Designing a minibinder against human intraflagellar transport protein 25 homolog

Our target was human intraflagellar transport protein 25 homolog: MRKIDLCLSSEGSEVILATSSDEKHPPENIIDGNPETFWTTTGMFPQEFIICFHKHVRIERLVIQSYFVQTLKIEKSTSKEPVDFEQWIEKDLVHTEGQLQNEEIVAHDGSATYLRFIIVSAFDHFASVHSVSAEGTVVSNLSS

The starting design was a minibinder of 71 residues: MSEELKELFEEYKRSFRRFYKELKRIARRRRGEEDGEEDEERDDREFQEFWKSIDKEELIRQMREELERQQ

Backbone model:
């Protein structure tokens, strides 16, 4: 069975919270599958967003495309509501002048209903997230 | 507004302008396009519209809190 990008809005996922918002660069751009769009921070760090899969998933690999993100923490929850987040991954990303960051993470223990991304710091006063993708499988759908 | 806060605000605006325009240049480069004078002018107009939409009162409040924390 081919693994899918669990984060895509076309697969039913949603960004349910973001601490920065702008009409031209909204948080939905993180999961729209369009490499030309991005979400940008509009305030001081830390900044965060939460992706809801609306189903139970098993994540095997994450790919994050961003700019100026320095320290990134990822928490996850398997609850029906966006609560009880547990620390899962912490990465210090690298910045190369003129290039977007592309961080691939092999995920272990990737059971989740929600992912919470916390941008703790950045290489400048602002940062952007262009995509988050999660390769894996659907384990079960939430309540129907 | 204090001179320290005013300087920090202008620093943030300059930083965001640089950041925004660089992202647009990166996008064009990835599409195999070159930067032209019209592209730079459009990017700057788009930045100015975006900057108008930011809740500056909230940003200034956060900056004031940060300056106080550092003292």
């Amino acid at each position: 069975m081919r693994k899918i990008d669990l984060c895509l809005s076309s697969e039913g996922s949603e960004v349910i919270l973001a601490t920065s918002s702008d009409e031209k660069h909204p948080p939905e751009n993180i999961i729209d599958g369009n490499p030309e769009t991005f979400w940008t921070t509009t305030g001081m760090f830390p900044q965060e967003f939460i992706i809801c899969f609306h189903k139970h998933v098993r994540i095997e690999r994450l790919v994050i495309q961003s700019y100026f993100v320095q320290t990134l923490k990822i928490e996850k929850s398997t609850s029906k509501e966006p609560v009880d987040f547990e620390q899962w991954i912490e990465k210090d990303l690298v910045h190369t002048e003129g290039q977007l960051q592309n961080e691939e993470i092999v995920a272990h223990d990737g059971s989740a209903t929600y992912l919470r991304f916390i941008i703790v710091s950045a290489f400048d006063h602002f940062a952007s997230v262009h995509s988050v993708s999660a390769e894996g499988t659907v384990v079960s759908n939430l309540s129907s | 507004m204090s001179e320290e806060l005013k300087e920090l605000f202008e620093e943030y605006k300059r930083s965001f302008r640089r950041f925004y325009k660089e992202l647009k240049r990166i996008a064009r480069r990835r599409r195999g396009e070159e930067d032209g004078e019209e592209d730079e002018e459009r990017d700057d107009r788009e930045f100015q519209e975006f900057w108008k939409s930011i809740d500056k009162e909230e940003l200034i409040r956060q900056m004031r809190e940060e300056l106080e924390r550092q003292q």

The site was built mostly from loops. The binder's first helix lay across the target's aromatic Phe38, Tyr67, Phe68 and Phe126, with salt bridges to the target's Asp124 and Glu36 on either side. The second helix reached the target's Asp22, and the third covered its Met44. All structures here were modeled, so every effect on binding should be taken as a prediction, not a measurement. Each mutant was made from the best design so far, the working design, and compared with it.

Mutant 1. We began with F50A and Q62E. Phe50, in the second helix, had rested on the target's Asp22 and Thr42, while Gln62, in the third, had touched the target's Met44 and hydrogen-bonded to its backbone. The calculation had no real preference, and the starting design stayed. Ala50 only grazed Asp22, but Glu62 preserved the contacts with Met44, and the binder's Glu49 gained a salt bridge to the target's Lys24. The ring at position 50 seemed dispensable, at least in this combination.

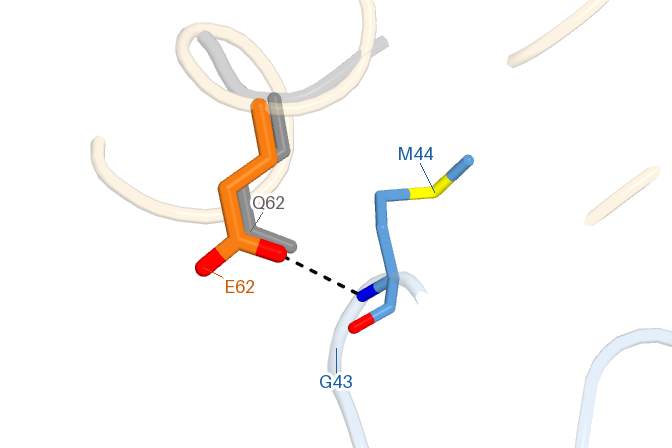
Q62E beside the target's Gly43 and Met44, with the old side chain in gray, the new one in orange and target residues in blue. The close-ups each come from a single predicted structure, whose polar contacts are dashed; a bond that most other predictions lack is treated as absent in the text.

Mutant 2. F19W and R30F both fell in the first helix. Phe19 had sat among the target's Tyr67, Phe68, Phe126, Ala127 and Ser128, and Arg30 had leaned on its Leu100. The pair was expected to reduce affinity and was dropped. Phe30 still met Leu100, and Trp19 extended to the target's Phe38 and Thr40, but the binder's Tyr12 came off the target's Met44 and Phe126. Perhaps the larger indole shifted the helix away from those contacts.

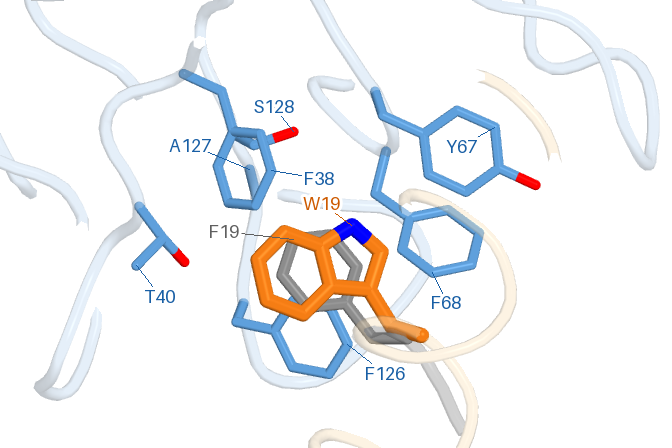
F19W among the target's Phe38, Thr40, Tyr67, Phe68 and Phe126.

Mutant 3. Next came L23V and E66Y. Leu23 had touched the target's Phe38 and Tyr67, and Glu66, in the third helix, its Met44. The calculation favored this mutant, which became the working design. Both new residues kept the same partners, and the binder's Ile26 picked up the target's Gln99. An aromatic ring plausibly suited methionine better than a carboxylate did, and valine may have let the first helix settle, though neither mutation was tested alone.

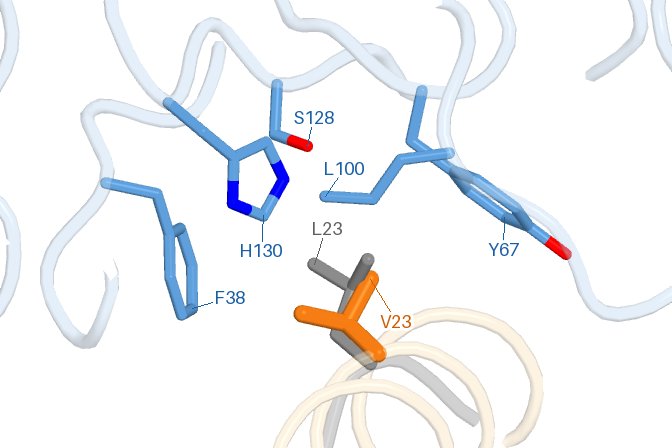
L23V with the target's Phe38, Tyr67, Leu100, Ser128 and His130.

Mutant 4. I26Y and R31N changed the far end of the first helix. Ile26 had nestled against the target's Tyr67, Gly98, Gln99 and Leu100, and Arg31 had formed the salt bridge with its Glu36. A large drop in affinity was expected, so neither was kept. Tyr26 held only Gln99 and Leu100, and Asn31 offered Glu36 a neutral hydrogen bond. The cost could have come from a poorly fitting ring, the lost charge pair, or both.

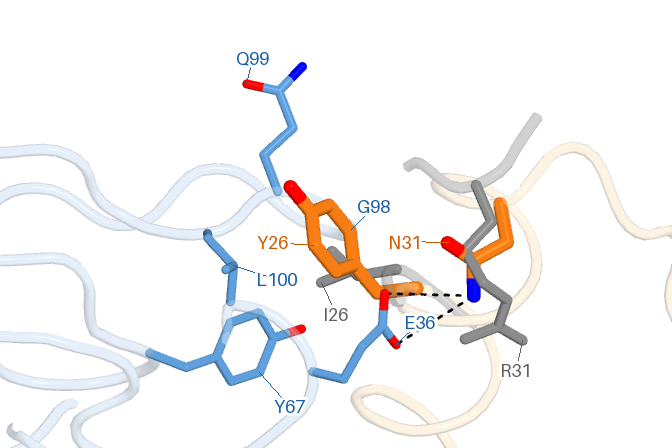
I26Y and R31N with the target's Glu36, Tyr67, Gly98, Gln99 and Leu100.

Mutant 5. S15G was paired with F19L. Ser15 had hydrogen-bonded to the target's Asp124 and touched its His125, a helical turn from where Phe19 met the target's Tyr67, Phe68 and Phe126. This mutant was strongly disfavored by the calculation and was set aside. The model could not place it reliably on the target, which left no new contacts to interpret. Glycine lacks serine's hydroxyl and tends to loosen helices, a possible explanation, but this pair could not separate its effect from that of leucine.

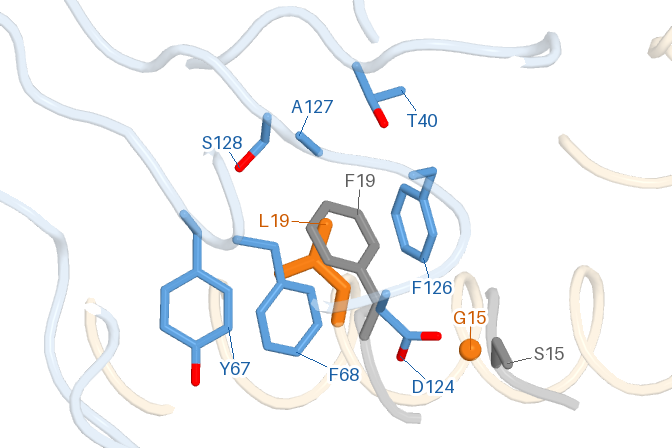
S15G and F19L with the target's Tyr67, Phe68, Asp124 and Phe126.

Mutant 6. F19L appeared again, now with A27L. Phe19 had occupied the same aromatic patch, while Ala27 had made no lasting contact with the target. This time the mutations were expected to enhance affinity greatly, and both entered the working design. Leu19 lay against the target's Tyr67, Phe68, Asp124 and Phe126, and Leu27 reached its Phe38 and His130. The binder's Tyr20 also gained contact with Phe38. A longer hydrophobic face on the first helix was the likely benefit. Position 19 evidently did not need a ring, which cast suspicion on glycine in the previous mutant, although Leu27 might have been offsetting a cost of Leu19.

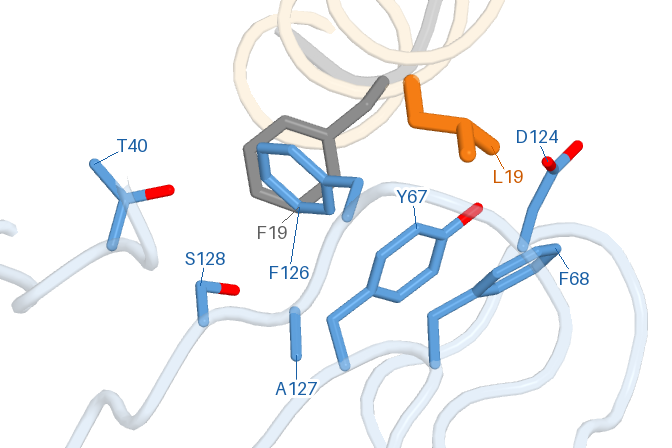
F19L among the target's Tyr67, Phe68, Asp124 and Phe126.

Mutant 7. K24A and R30I removed two positive charges. The binder's Lys24 had lain against the target's Phe38, and Arg30 had by now formed a hydrogen bond to the target's Gln65. Expected affinity hardly moved, and the working design stood. Ala24 had no stable partner, while Ile30 touched the target's Leu100. Neither charge appeared essential, though small gains and losses may have canceled.

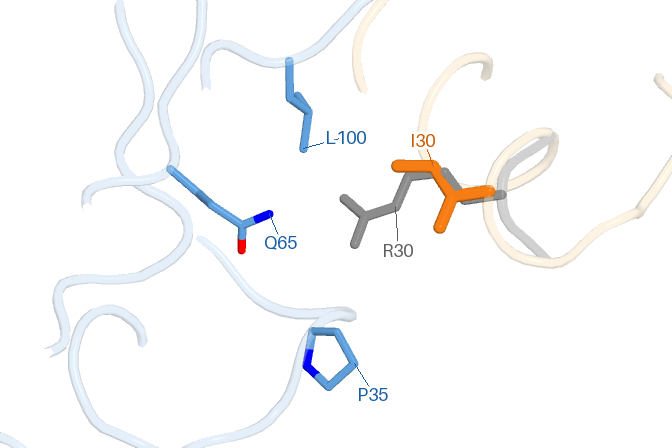
R30I near the target's Pro35, Gln65 and Leu100.

Mutant 8. With V23I and L27Q we stayed on the first helix. Val23 had contacted the target's Phe38, Tyr67 and Phe126, and Leu27 its Phe38 and His130. The calculation disfavored the pair, and it went no further. Ile23 kept valine's partners and added His130, whereas Gln27 gave up leucine's packing for a hydrogen bond to the backbone of the target's Glu36. A polar amide was probably a poor trade beside these rings, although crowding by isoleucine could not be excluded.

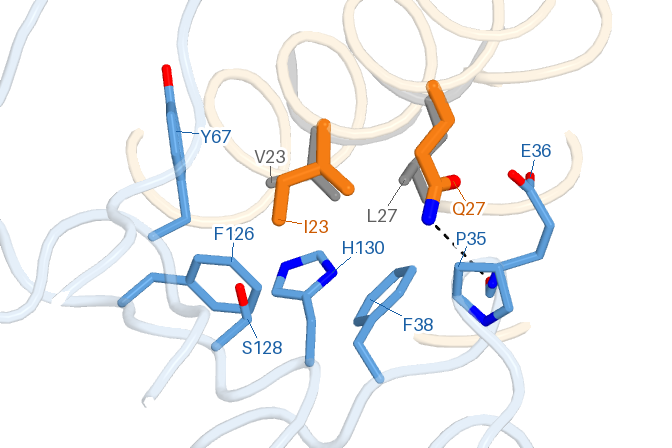
V23I and L27Q with the target's Glu36, Phe38, Tyr67, Phe126 and His130.

Mutant 9. E49Q and Q62I took us to the other helices. Glu49 had only brushed the target's Lys24, while Gln62 had held its hydrogen bond to the backbone of the target's Met44. Reduced affinity was expected, leaving the working design as it was. Gln49 remained marginal. Ile62 still touched Met44, but its side chain could not hydrogen-bond, and the binder's Tyr12 shifted from the target's Gly43 toward its His125 and Phe126. Losing the polar anchor at position 62 seemed the likelier cause.

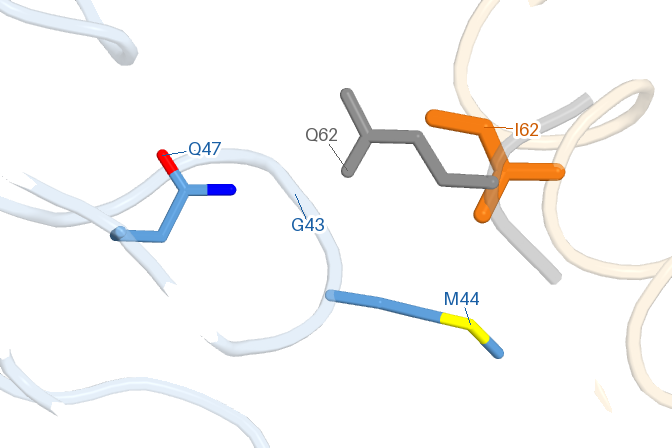
Q62I beside the target's Gly43, Met44 and Gln47.

Mutant 10. Y20L and F50A each replaced an aromatic ring. Tyr20 had touched the target's His25, Phe38 and Phe126, and Phe50 its Asp22 and Thr42. The mutant was slightly favored by the calculation and became the working design. Leu20 retained His25 and Phe38, and Ala50 sat against the target's Asp22 and Lys24. The binder's Glu11 and Tyr12 gained hydrogen bonds to the target's His125, and Glu11 no longer sat close to the negative charge of the target's Asp124. A subtle reseating may explain the small gain, which could not be assigned to either mutation.

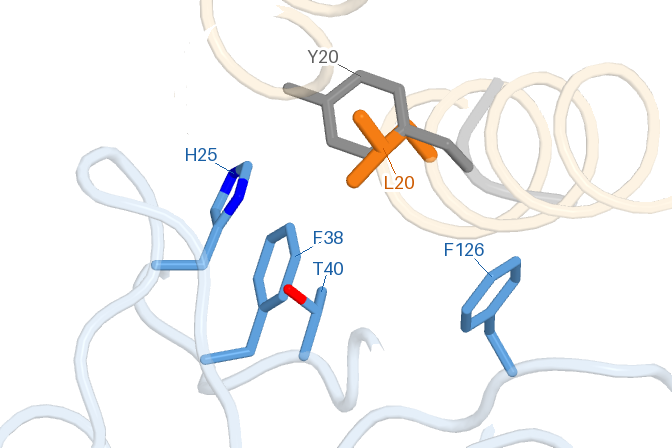
Y20L with the target's His25, Phe38, Thr40 and Phe126.

Mutant 11. E11S and S53T exchanged polar residues. Glu11 had touched and hydrogen-bonded to the target's His125, and Ser53 had touched its Glu23, bonding to the backbone. The calculation was essentially indifferent, so neither was adopted. Ser11 and Thr53 both preserved the hydrogen bonds, although Ser11 lost the packing against His125. At these positions, a suitable polar group may have mattered more than its exact shape.

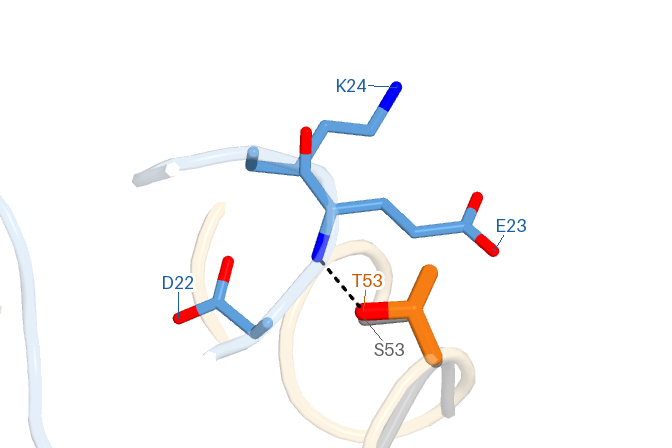
S53T beside the target's Asp22, Glu23 and Lys24.

Mutant 12. F16Y added a hydroxyl and L27V shortened a side chain. Phe16 had lain against the target's Asp22, Thr42 and Phe126, and Leu27 against its Glu36 and Phe38. Affinity was expected to stay about level, and the working design was retained. Tyr16 formed hydrogen bonds to the target's Asp22 and Thr40, while Val27 kept Glu36 but lost Phe38. The new bonds may have balanced the lost packing, or merely repaid the cost of taking a hydroxyl out of water.

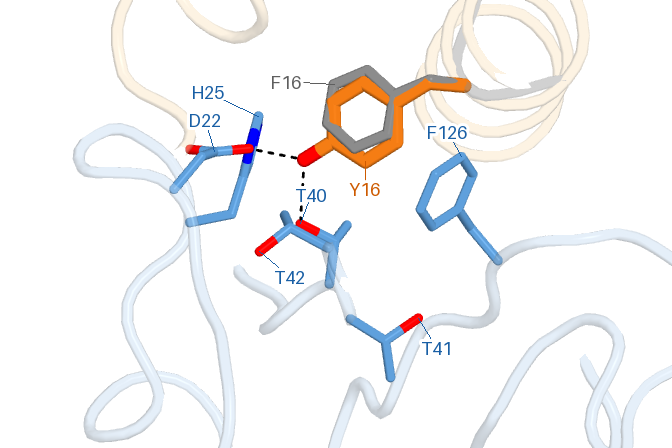
F16Y among the target's Asp22, Thr40, Thr42 and Phe126.

Mutant 13. M63W and Y66I both faced the target's Met44, which Met63 had only skimmed and Tyr66 had rested against. This combination was disfavored by the calculation and was discarded. Trp63 made little more of the contact despite its size, and Ile66 still touched Met44. Elsewhere, the binder's Tyr12 lost Met44, and its Phe16 and Ile54 lost the target's Asp22. The local contacts did not explain the result, but a reshaped third helix may have disturbed its neighbors.

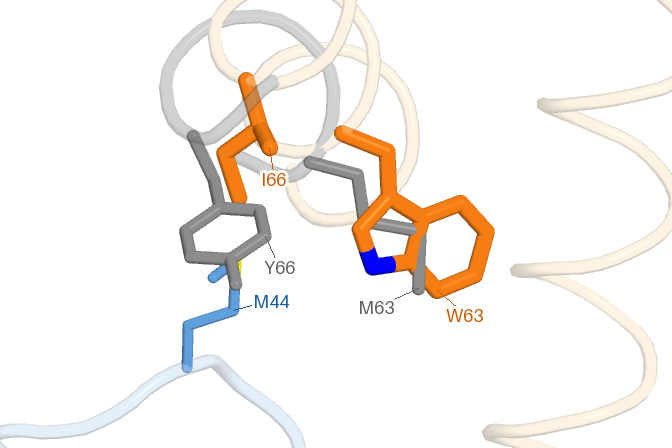
M63W and Y66I around the target's Met44.

Mutant 14. S53A and Q62W changed residues that had hydrogen-bonded to the target's backbone, Ser53 at Glu23 and Gln62 at Met44. Together they were expected to reduce affinity, and they were not carried forward. Ala53 made only glancing contact with the target's Ser21, Asp22 and Glu23, and Trp62 lay on Met44 without the hydrogen bond. As with isoleucine at position 62, packing apparently could not replace that bond, though the loss at position 53 may have contributed.

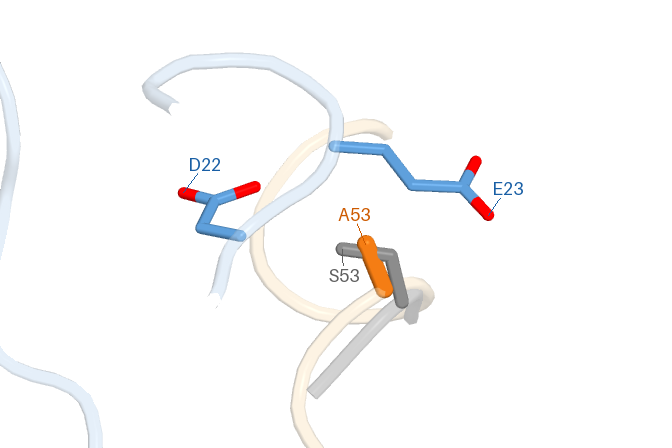
S53A beside the target's Asp22 and Glu23.

The best design overall was mutant 10, which carried F19L, Y20L, L23V, A27L, F50A and E66Y. It had a confidently modeled interface and was strongly favored by the calculation over the start.

Its sequence was: MSEELKELFEEYKRSFRRLLKEVKRILRRRRGEEDGEEDEERDDREFQEAWKSIDKEELIRQMREYLERQQ

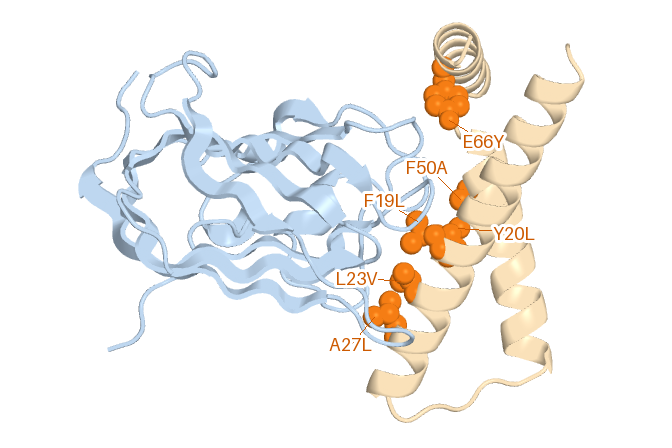
The whole final complex, with the target in pale blue, the binder in pale orange and side chains that differ from the start as orange spheres.

So what did this target want from a binder? Above all, the predictions favored a helix presenting medium-sized aliphatic side chains. The binder's Leu19, Leu20, Val23, Ile26 and Leu27, together with Phe16, covered the target's aromatic patch and reached its Leu100. Polar contacts framed that face, with the binder's Glu11 and Tyr12 bonding to the target's His125, Ser15 and Arg18 to its Asp124, and Arg31 to its Glu36. On the other helices, the favored designs had a small hydroxyl residue at position 53 and a hydrogen-bonding one at 62, both engaging target backbone, with Tyr66 against the target's Met44. Binder positions 11, 24, 30 and 50 appeared more forgiving.

Because the mutations came in pairs, the warnings about single positions remained inferences. The predictions disfavored binders with bulkier rings at 19, 26 or 63, glycine at 15, glutamine at 27, isoleucine at 66, no positive charge at 31, or a hydrophobic residue in place of the hydrogen bond at 62.